# Designing a minibinder for a Yoonia rosea 2TM effector domain

The target is the SMODS and SLOG-associating 2TM effector domain-containing protein from Yoonia rosea.

Target sequence: MAALVWLLWPENLSVLSDPEPWFAFATACVFWIFTEFKTVEKSKATENDVRVARELLELHAGQFRFLLKETDLWQFISSEYYTNLGNFCDRWDREVLFFHDQQLNQQLEKLVKELSELHNKIAMNTVPVLLGGEFKTGFKQTRYVSEDEYDKLRAKSKEANSLASTAWQTLDEIVSKVRRTIPEATVKPL

Starting minibinder: SEELLEELKLYREQMKEIKEQIEEISEEGDGSEENKERVRELFKILRLYKRNYNKAAEELEAQ

The two are predicted to dock like this:
């Protein structure tokens, strides 16, 4: 900067009236600004996708593994699992959960649709029940229900288990792709 | 559309029961932190159920 200004400045005022130096300076400024803008935009996009990938890896190892893979949804489990599920889908709907990578974002959209179907099934057929000082949710009932109502609830829980298995498969595919394409997400940040 | 109407009915029934739980805790409430936390948890669940209801209602109107 100082050296360039020195080269242009000391000669005389006729440099100011000559359009060639002004044109070159303006062109260099535009190019520099454009270059800086693209660098900053790219860095932010990459940082977002690493953050989302880390969240999905954590969910795959923890809460969503328990909810989607390891649990028969007939049983009572902490209602917090379903609240976390619903909030995850809500973040997508509010456009605060997304990938900038288009292929990953399409897979994330598929996952959210499958998880939303599961949450819909829960919301239509269950309410939280206070058990042992904690709210729990399941298709199972604590009160007497008729054989017909039992059979309907049992069928709904099987549908929910199937939805959970489908969503787990989609999540497993995303995590596999994350490990190949965003390996920095598998390493704890400094 | 008949399926969506049944879905809306089911959501209303579940939300009504959650609202009744909130009312019961609030009526028995002594203002304890435990009861306040239980009410807050139920409101979080109710908000999510209402979101599902609203999406189903919007889908019905589009038909």

Every structure here is computed, and every verdict on binding comes from those models, not from measurement.

## The contact faces of the binder's two helices

We begin with p.Glu17Tyr + p.Ile45Tyr + p.Tyr49Met, and the prediction is a large setback against the starting binder, our template. No convincing complex emerges. In the template, binder Glu17 and Ile45 rest on the target's loop residues Val127 and Pro128, while Tyr49 touches target Ala123 and hydrogen-bonds to Thr126. Methionine lacks that hydroxyl, and two new rings may crowd the loop, but we cannot separate these effects.

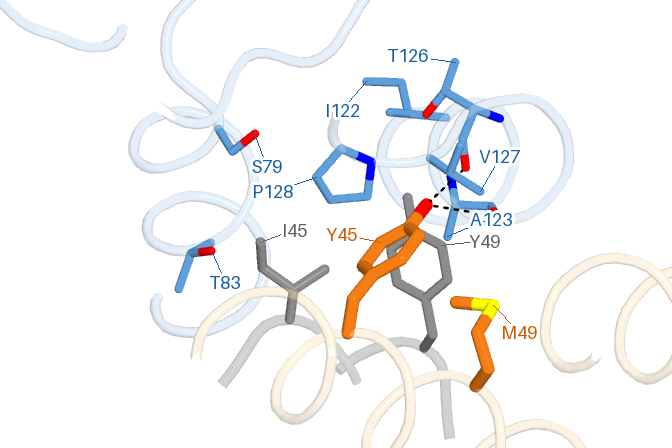
Binder p.Ile45Tyr + p.Tyr49Met near target Ala123, Thr126 and Pro128, with old side chains gray, new ones orange and target residues blue. Only one of the repeated predictions is pictured each time, with dashes for its possible hydrogen bonds; the text goes by what most predictions agree on, which may be fewer bonds.

Introduced into the same template, p.Arg38Tyr + p.Asn52His is a predicted setback for binding. Binder Tyr38 keeps arginine's contacts with target Leu130 and Phe135 and adds a hydrogen bond to the Gly133 backbone. Binder His52 preserves the bonds to target His119 and Asn120 while packing against both and Ala123. Binder Tyr11 does lose its bond to target Asn120, but the contacts give no clear reason for the decline.

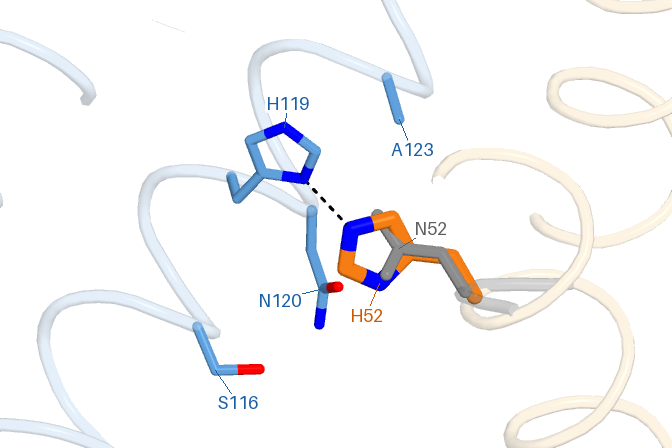
Binder p.Asn52His beside target His119, Asn120 and Ala123.

Next comes p.Tyr11Leu + p.Ile25Gln, and predicted binding heads sharply downward. The binder can no longer be placed reliably. Its Tyr11 covers target Ala123 and Met124 and bonds to Asn120, a bond leucine cannot make, while its Ile25 only grazes target Phe135. It is tempting to blame leucine, but this pair does not isolate it.

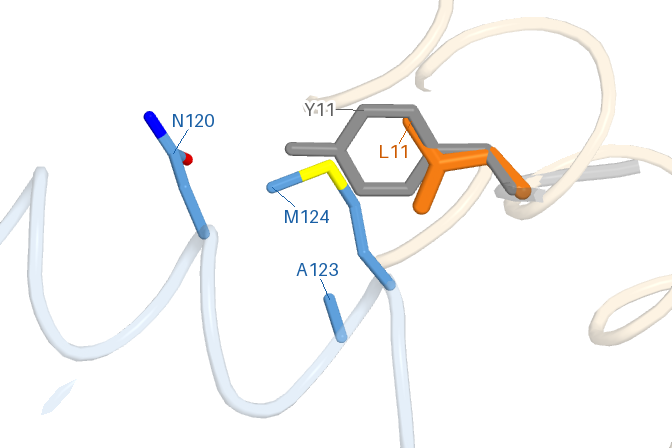
Binder p.Tyr11Leu, overlaid on the template's pose, with target Asn120, Ala123 and Met124.

## The middle of helix 2

For p.Arg38Lys + p.Leu48Tyr, the computed verdict is a large setback. The model finds no dependable binding mode. In the template, binder Leu48 lies against a target helix at Thr83 and Gly86. Glycine lets a neighbor come very close, and tyrosine may be too long for that spot. Lysine at binder position 38 may also cover target Leu130 and Phe135 less well than arginine.

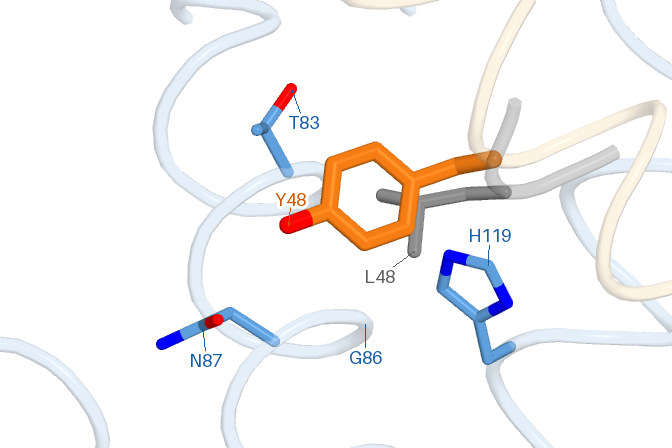
Binder p.Leu48Tyr facing target Thr83, Gly86, Asn87 and His119.

Put into this binder, p.Glu41Lys + p.Leu48Asn + p.Lys55Gly is a major setback for predicted binding. The docking is again uncertain, so we reason from the template. Binder position 41 reverses its charge beside target Phe135, and position 48 offers a short amide where leucine packed. Glycine at 55 removes a salt bridge to target Asp93 and tends to weaken helices. Any of these could contribute.

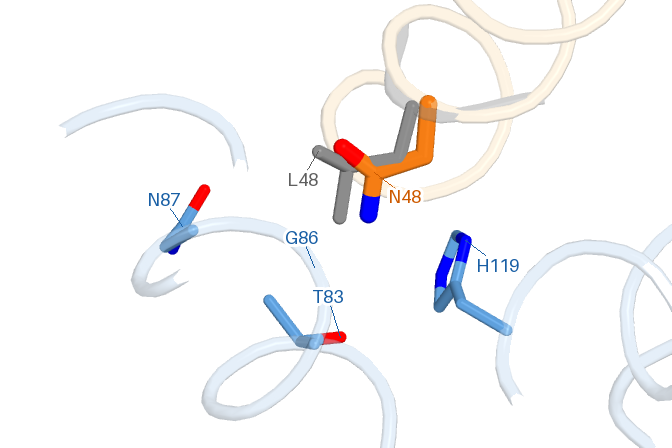
Binder p.Leu48Asn, overlaid on the template's pose, near target Thr83 and Gly86.

## Around target Ala123 and Met124

Now take p.Gln14Asn + p.Arg38Tyr + p.Asn52His, where predicted binding moves upward. Binder Gln14 bonds to the backbone of target Met124, whereas the shorter Asn14 reaches the backbones of both Ala123 and Met124 and still touches Val127. Tyr38 and His52 repeat their earlier contacts, and binder Tyr11 and Arg47 lose bonds to target Asn120 and Asn87, respectively.

We have seen the other two substitutions fare worse on their own, so Asn14 makes the difference in this background, plausibly through its second backbone bond. All three are carried into the new template.

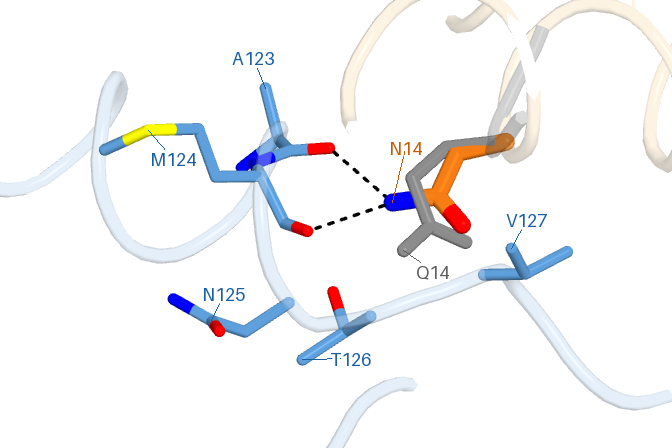
Binder p.Gln14Asn beside target Ala123, Met124 and Val127.

The summary for p.Tyr11Leu + p.Lys44Glu is a predicted improvement. Binder Leu11 packs on target Ala123 and Met124, as tyrosine does. Binder Lys44 merely brushes target Thr83, but Glu44 hydrogen-bonds to Asn87. Elsewhere, binder Arg47 engages target Asn87 and Asp90, and binder Glu7 bonds to target Asn120, while His52 gives up some contact.

Why does leucine fare differently this time? Its partner substitution differs, and this template has already lost the Tyr11 hydrogen bond, so there may be less to give up. We cannot divide the credit, and both substitutions join the template.

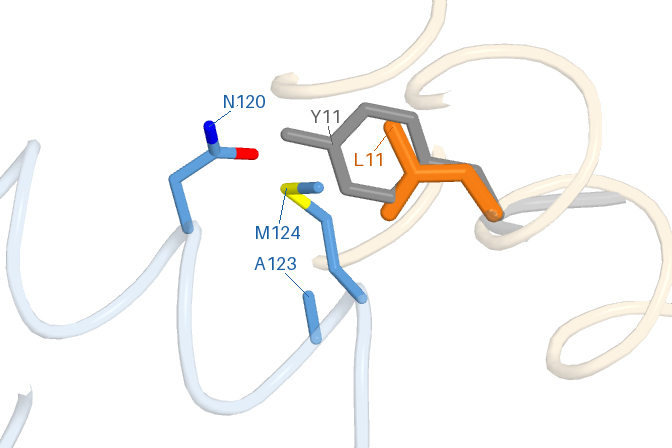
Binder p.Tyr11Leu with target Asn120, Ala123 and Met124.

## The center of the interface and its charged edge

Introduced into the updated template, p.Leu48Gln + p.Tyr49Glu is a severe setback for modelled binding. No trustworthy complex forms. Binder Leu48 now touches target Thr83, Gly86, Asn87 and His119, and Tyr49 spans target Ala123 and Thr126. A flexible amide and a carboxylate probably replace that packing poorly, and both are costly to bury.

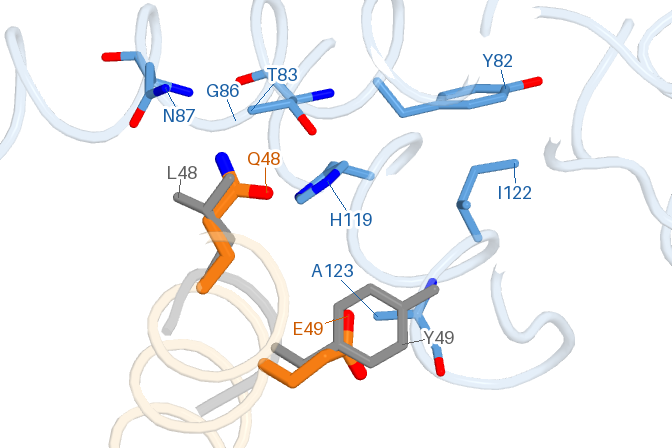
Binder p.Leu48Gln + p.Tyr49Glu, overlaid on the template's pose, near target Thr83, His119 and Ala123.

With p.Asn14Asp + p.Glu41Lys + p.Arg51Glu, the predicted direction is steeply downward. The model cannot settle on a placement. Aspartate lacks the amide with which binder Asn14 can donate hydrogen bonds to the target backbone. Binder Glu51 would face target Asp90 and Asp93, turning arginine's salt bridges into likely repulsion. Binder Lys41, beside target Phe135, appears in a second large setback, though never alone.

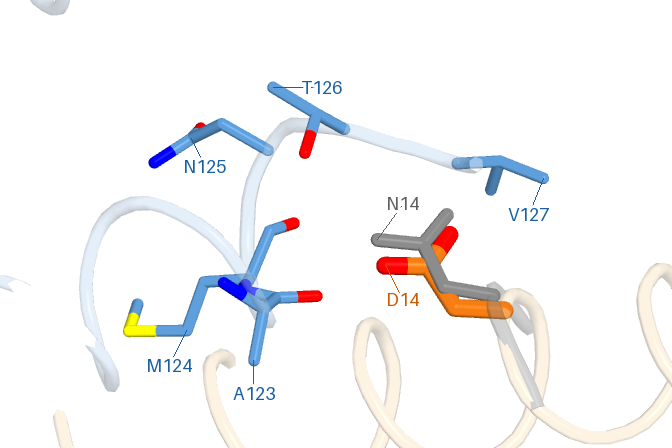
Binder p.Asn14Asp, overlaid on the template's pose, beside target Ala123 and Met124.

## The target's Val127–Pro128 loop and the surfaces flanking it

For p.Glu17Asp + p.Gln21Asn, the prediction is a neutral change. Binder Asp17 still touches target Val127. Asn21 loses glutamine's bond to the backbone of target Pro128 and only skims that residue and Phe135. Binder Tyr49 also drops one bond to target Thr126. Neither bond appears essential, and the template stays.

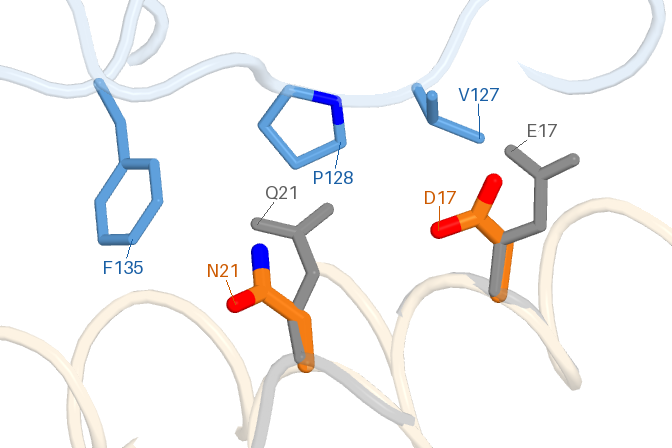
Binder p.Glu17Asp + p.Gln21Asn along target Val127, Pro128 and Phe135.

In this binder, p.Leu11Val + p.Ile25Val is neutral for predicted binding. Binder Val11 still reaches target Ala123 and Met124, so a smaller hydrophobic group seems sufficient. Val25 loses an already faint contact with target Phe135. Binder Asn14 gains a bond to the backbone of target Thr126, while binder His52 loses one to target Asn120. We keep the template.

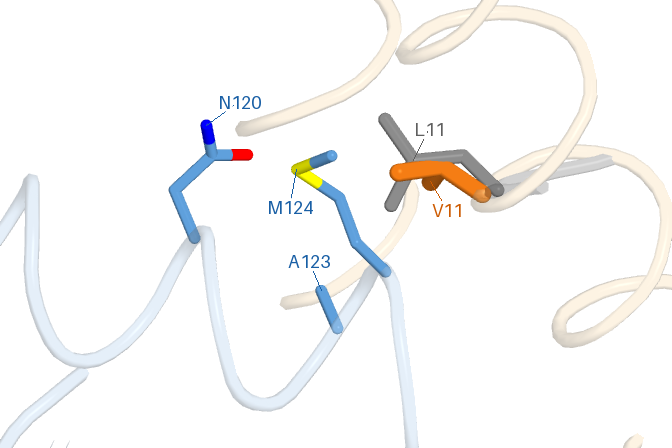
Binder p.Leu11Val near target Asn120, Ala123 and Met124.

Then we have p.Glu41Leu + p.Lys44Glu's successor at that site, p.Glu44Asp, + p.Arg51Lys, and predicted binding moves neither way. Each new side chain inherits the old job: binder Leu41 lies on target Phe135, Asp44 bonds to target Asn87, and Lys51 pairs with target Asp90 and Asp93. Binder Lys55 loses its bridge to target Asp93, and a little packing appears elsewhere. Chemical role seems to matter more than exact identity here, and the template stands.

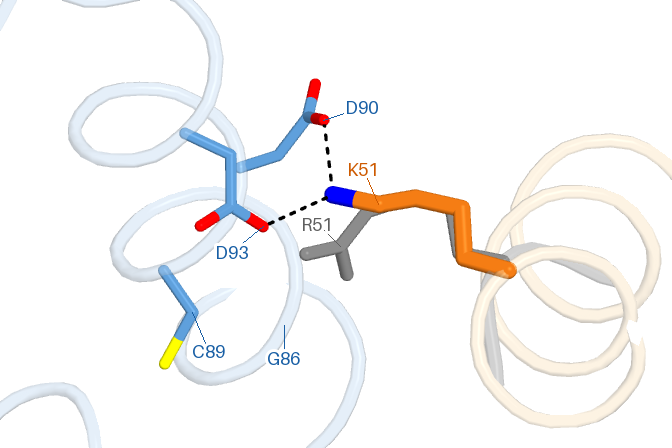
Binder p.Arg51Lys facing target Asp90 and Asp93.

The computed summary for p.Ile18Val + p.Gln21Met is no real change. Binder Val18 keeps isoleucine's contact with target Pro128. Met21 exchanges a backbone hydrogen bond for packing against target Pro128 and Phe135, apparently an even trade. Binder Asn14 again reaches the backbone of target Thr126, but nothing is carried forward.

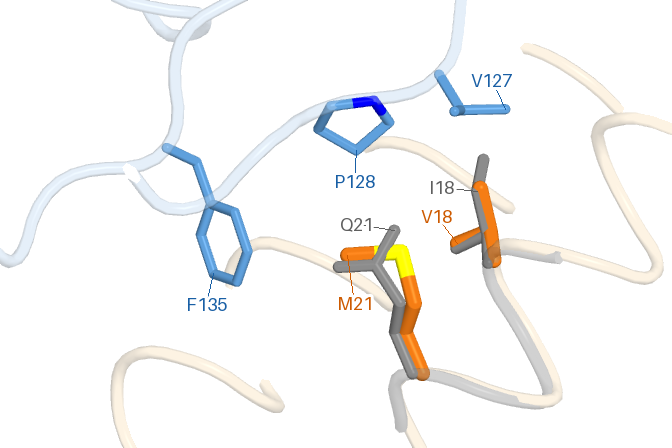
Binder p.Ile18Val + p.Gln21Met beside target Val127, Pro128 and Phe135.

Added to the template, p.Glu17Trp + p.Gln21Ile + p.Leu48His is expected to leave binding about where it is. Binder Trp17 rests on target Val127, and Ile21 hardly reaches target Pro128. Binder His48 retains all of leucine's partners and adds a hydrogen bond to target Asn87. So position 48 can accept some polarity, perhaps because this compact ring still fills the space. The template is unchanged.

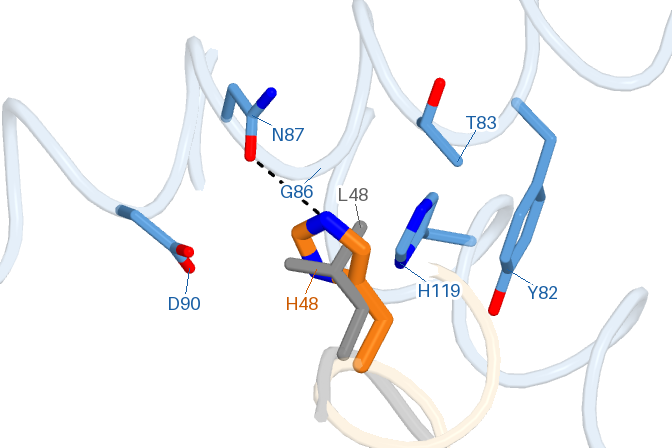
Binder p.Leu48His among target Thr83, Gly86, Asn87 and His119.

## The nonpolar patches at target Met124 and Phe135

Consider p.Leu11Ile + p.Glu41Asp + p.Leu42Pro, for which predicted binding goes downward. Binder Ile11 and Asp41 keep their predecessors' partners. Pro42 still touches target Phe135 but loses Pro128, and binder Tyr38 comes off target Phe135. Proline lacks the backbone hydrogen that a helix needs, which makes it the likeliest cause, though it is not isolated.

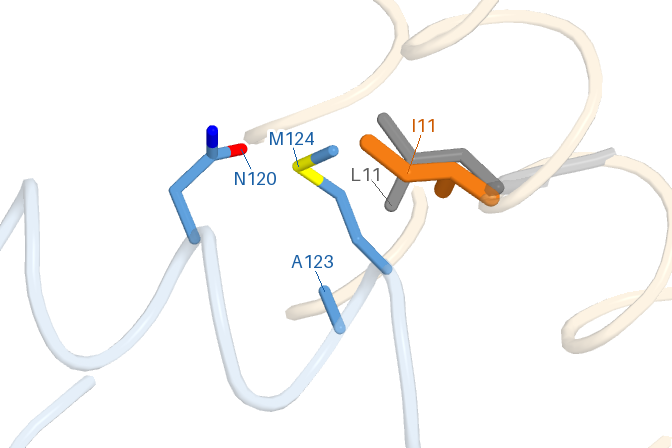
Binder p.Leu11Ile near target Asn120, Ala123 and Met124.

For p.Glu7Asp + p.Leu10Arg + p.Leu42Phe, the modelled result is a setback. Binder Asp7 and Arg10 both still touch target Met124, but Asp7 loses the bond to target Asn120, and Arg10 brings positive charge close to target Lys156. Binder Phe42, like proline before it, keeps target Phe135 and loses Pro128. Each substitution has a plausible cost, and none is adopted.

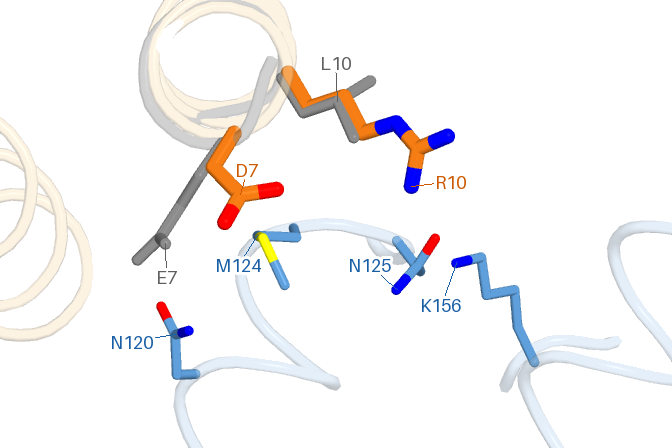
Binder p.Glu7Asp + p.Leu10Arg near target Asn120, Met124 and Lys156.

## The interface as a whole

The best design carries p.Tyr11Leu + p.Gln14Asn + p.Arg38Tyr + p.Lys44Glu + p.Asn52His. Its predicted binding is far better than the starting binder's, and its interface is modelled with confidence.

Final sequence: SEELLEELKLLRENMKEIKEQIEEISEEGDGSEENKEYVRELFEILRLYKRHYNKAAEELEAQ

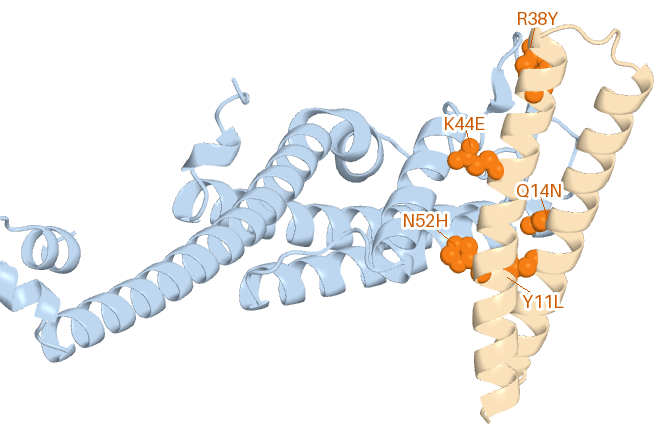
The final complex, with the target pale blue, the binder pale orange and side chains that differ from the start as orange spheres.

So what does this target want? On the binder's first helix, the predictions favor asparagine at 14 for the backbone of target Ala123 and Met124. Around it, they favor nonpolar side chains at 10 and 11 and a glutamate at 7 that reaches target Asn120. Binder positions 17, 18 and 21 tolerate several alternatives.

On the second helix, the models favor Leu42 bridging target Pro128 and Phe135, leucine or histidine at 48 over target Gly86, and Tyr49 against target Thr126. Binder Tyr38 and His52 work in company with Asn14. An acid at binder position 44 suits target Asn87, while positive side chains at 47 and 51 meet the target's acidic Asp90 and Asp93.

The warnings are less certain, because they come from combined substitutions. In the binder, the predictions argue against replacing Tyr49 or Leu42, against tyrosine or an amide at 48, against acids at 14 and 51, and against positive charge at 10 and 41.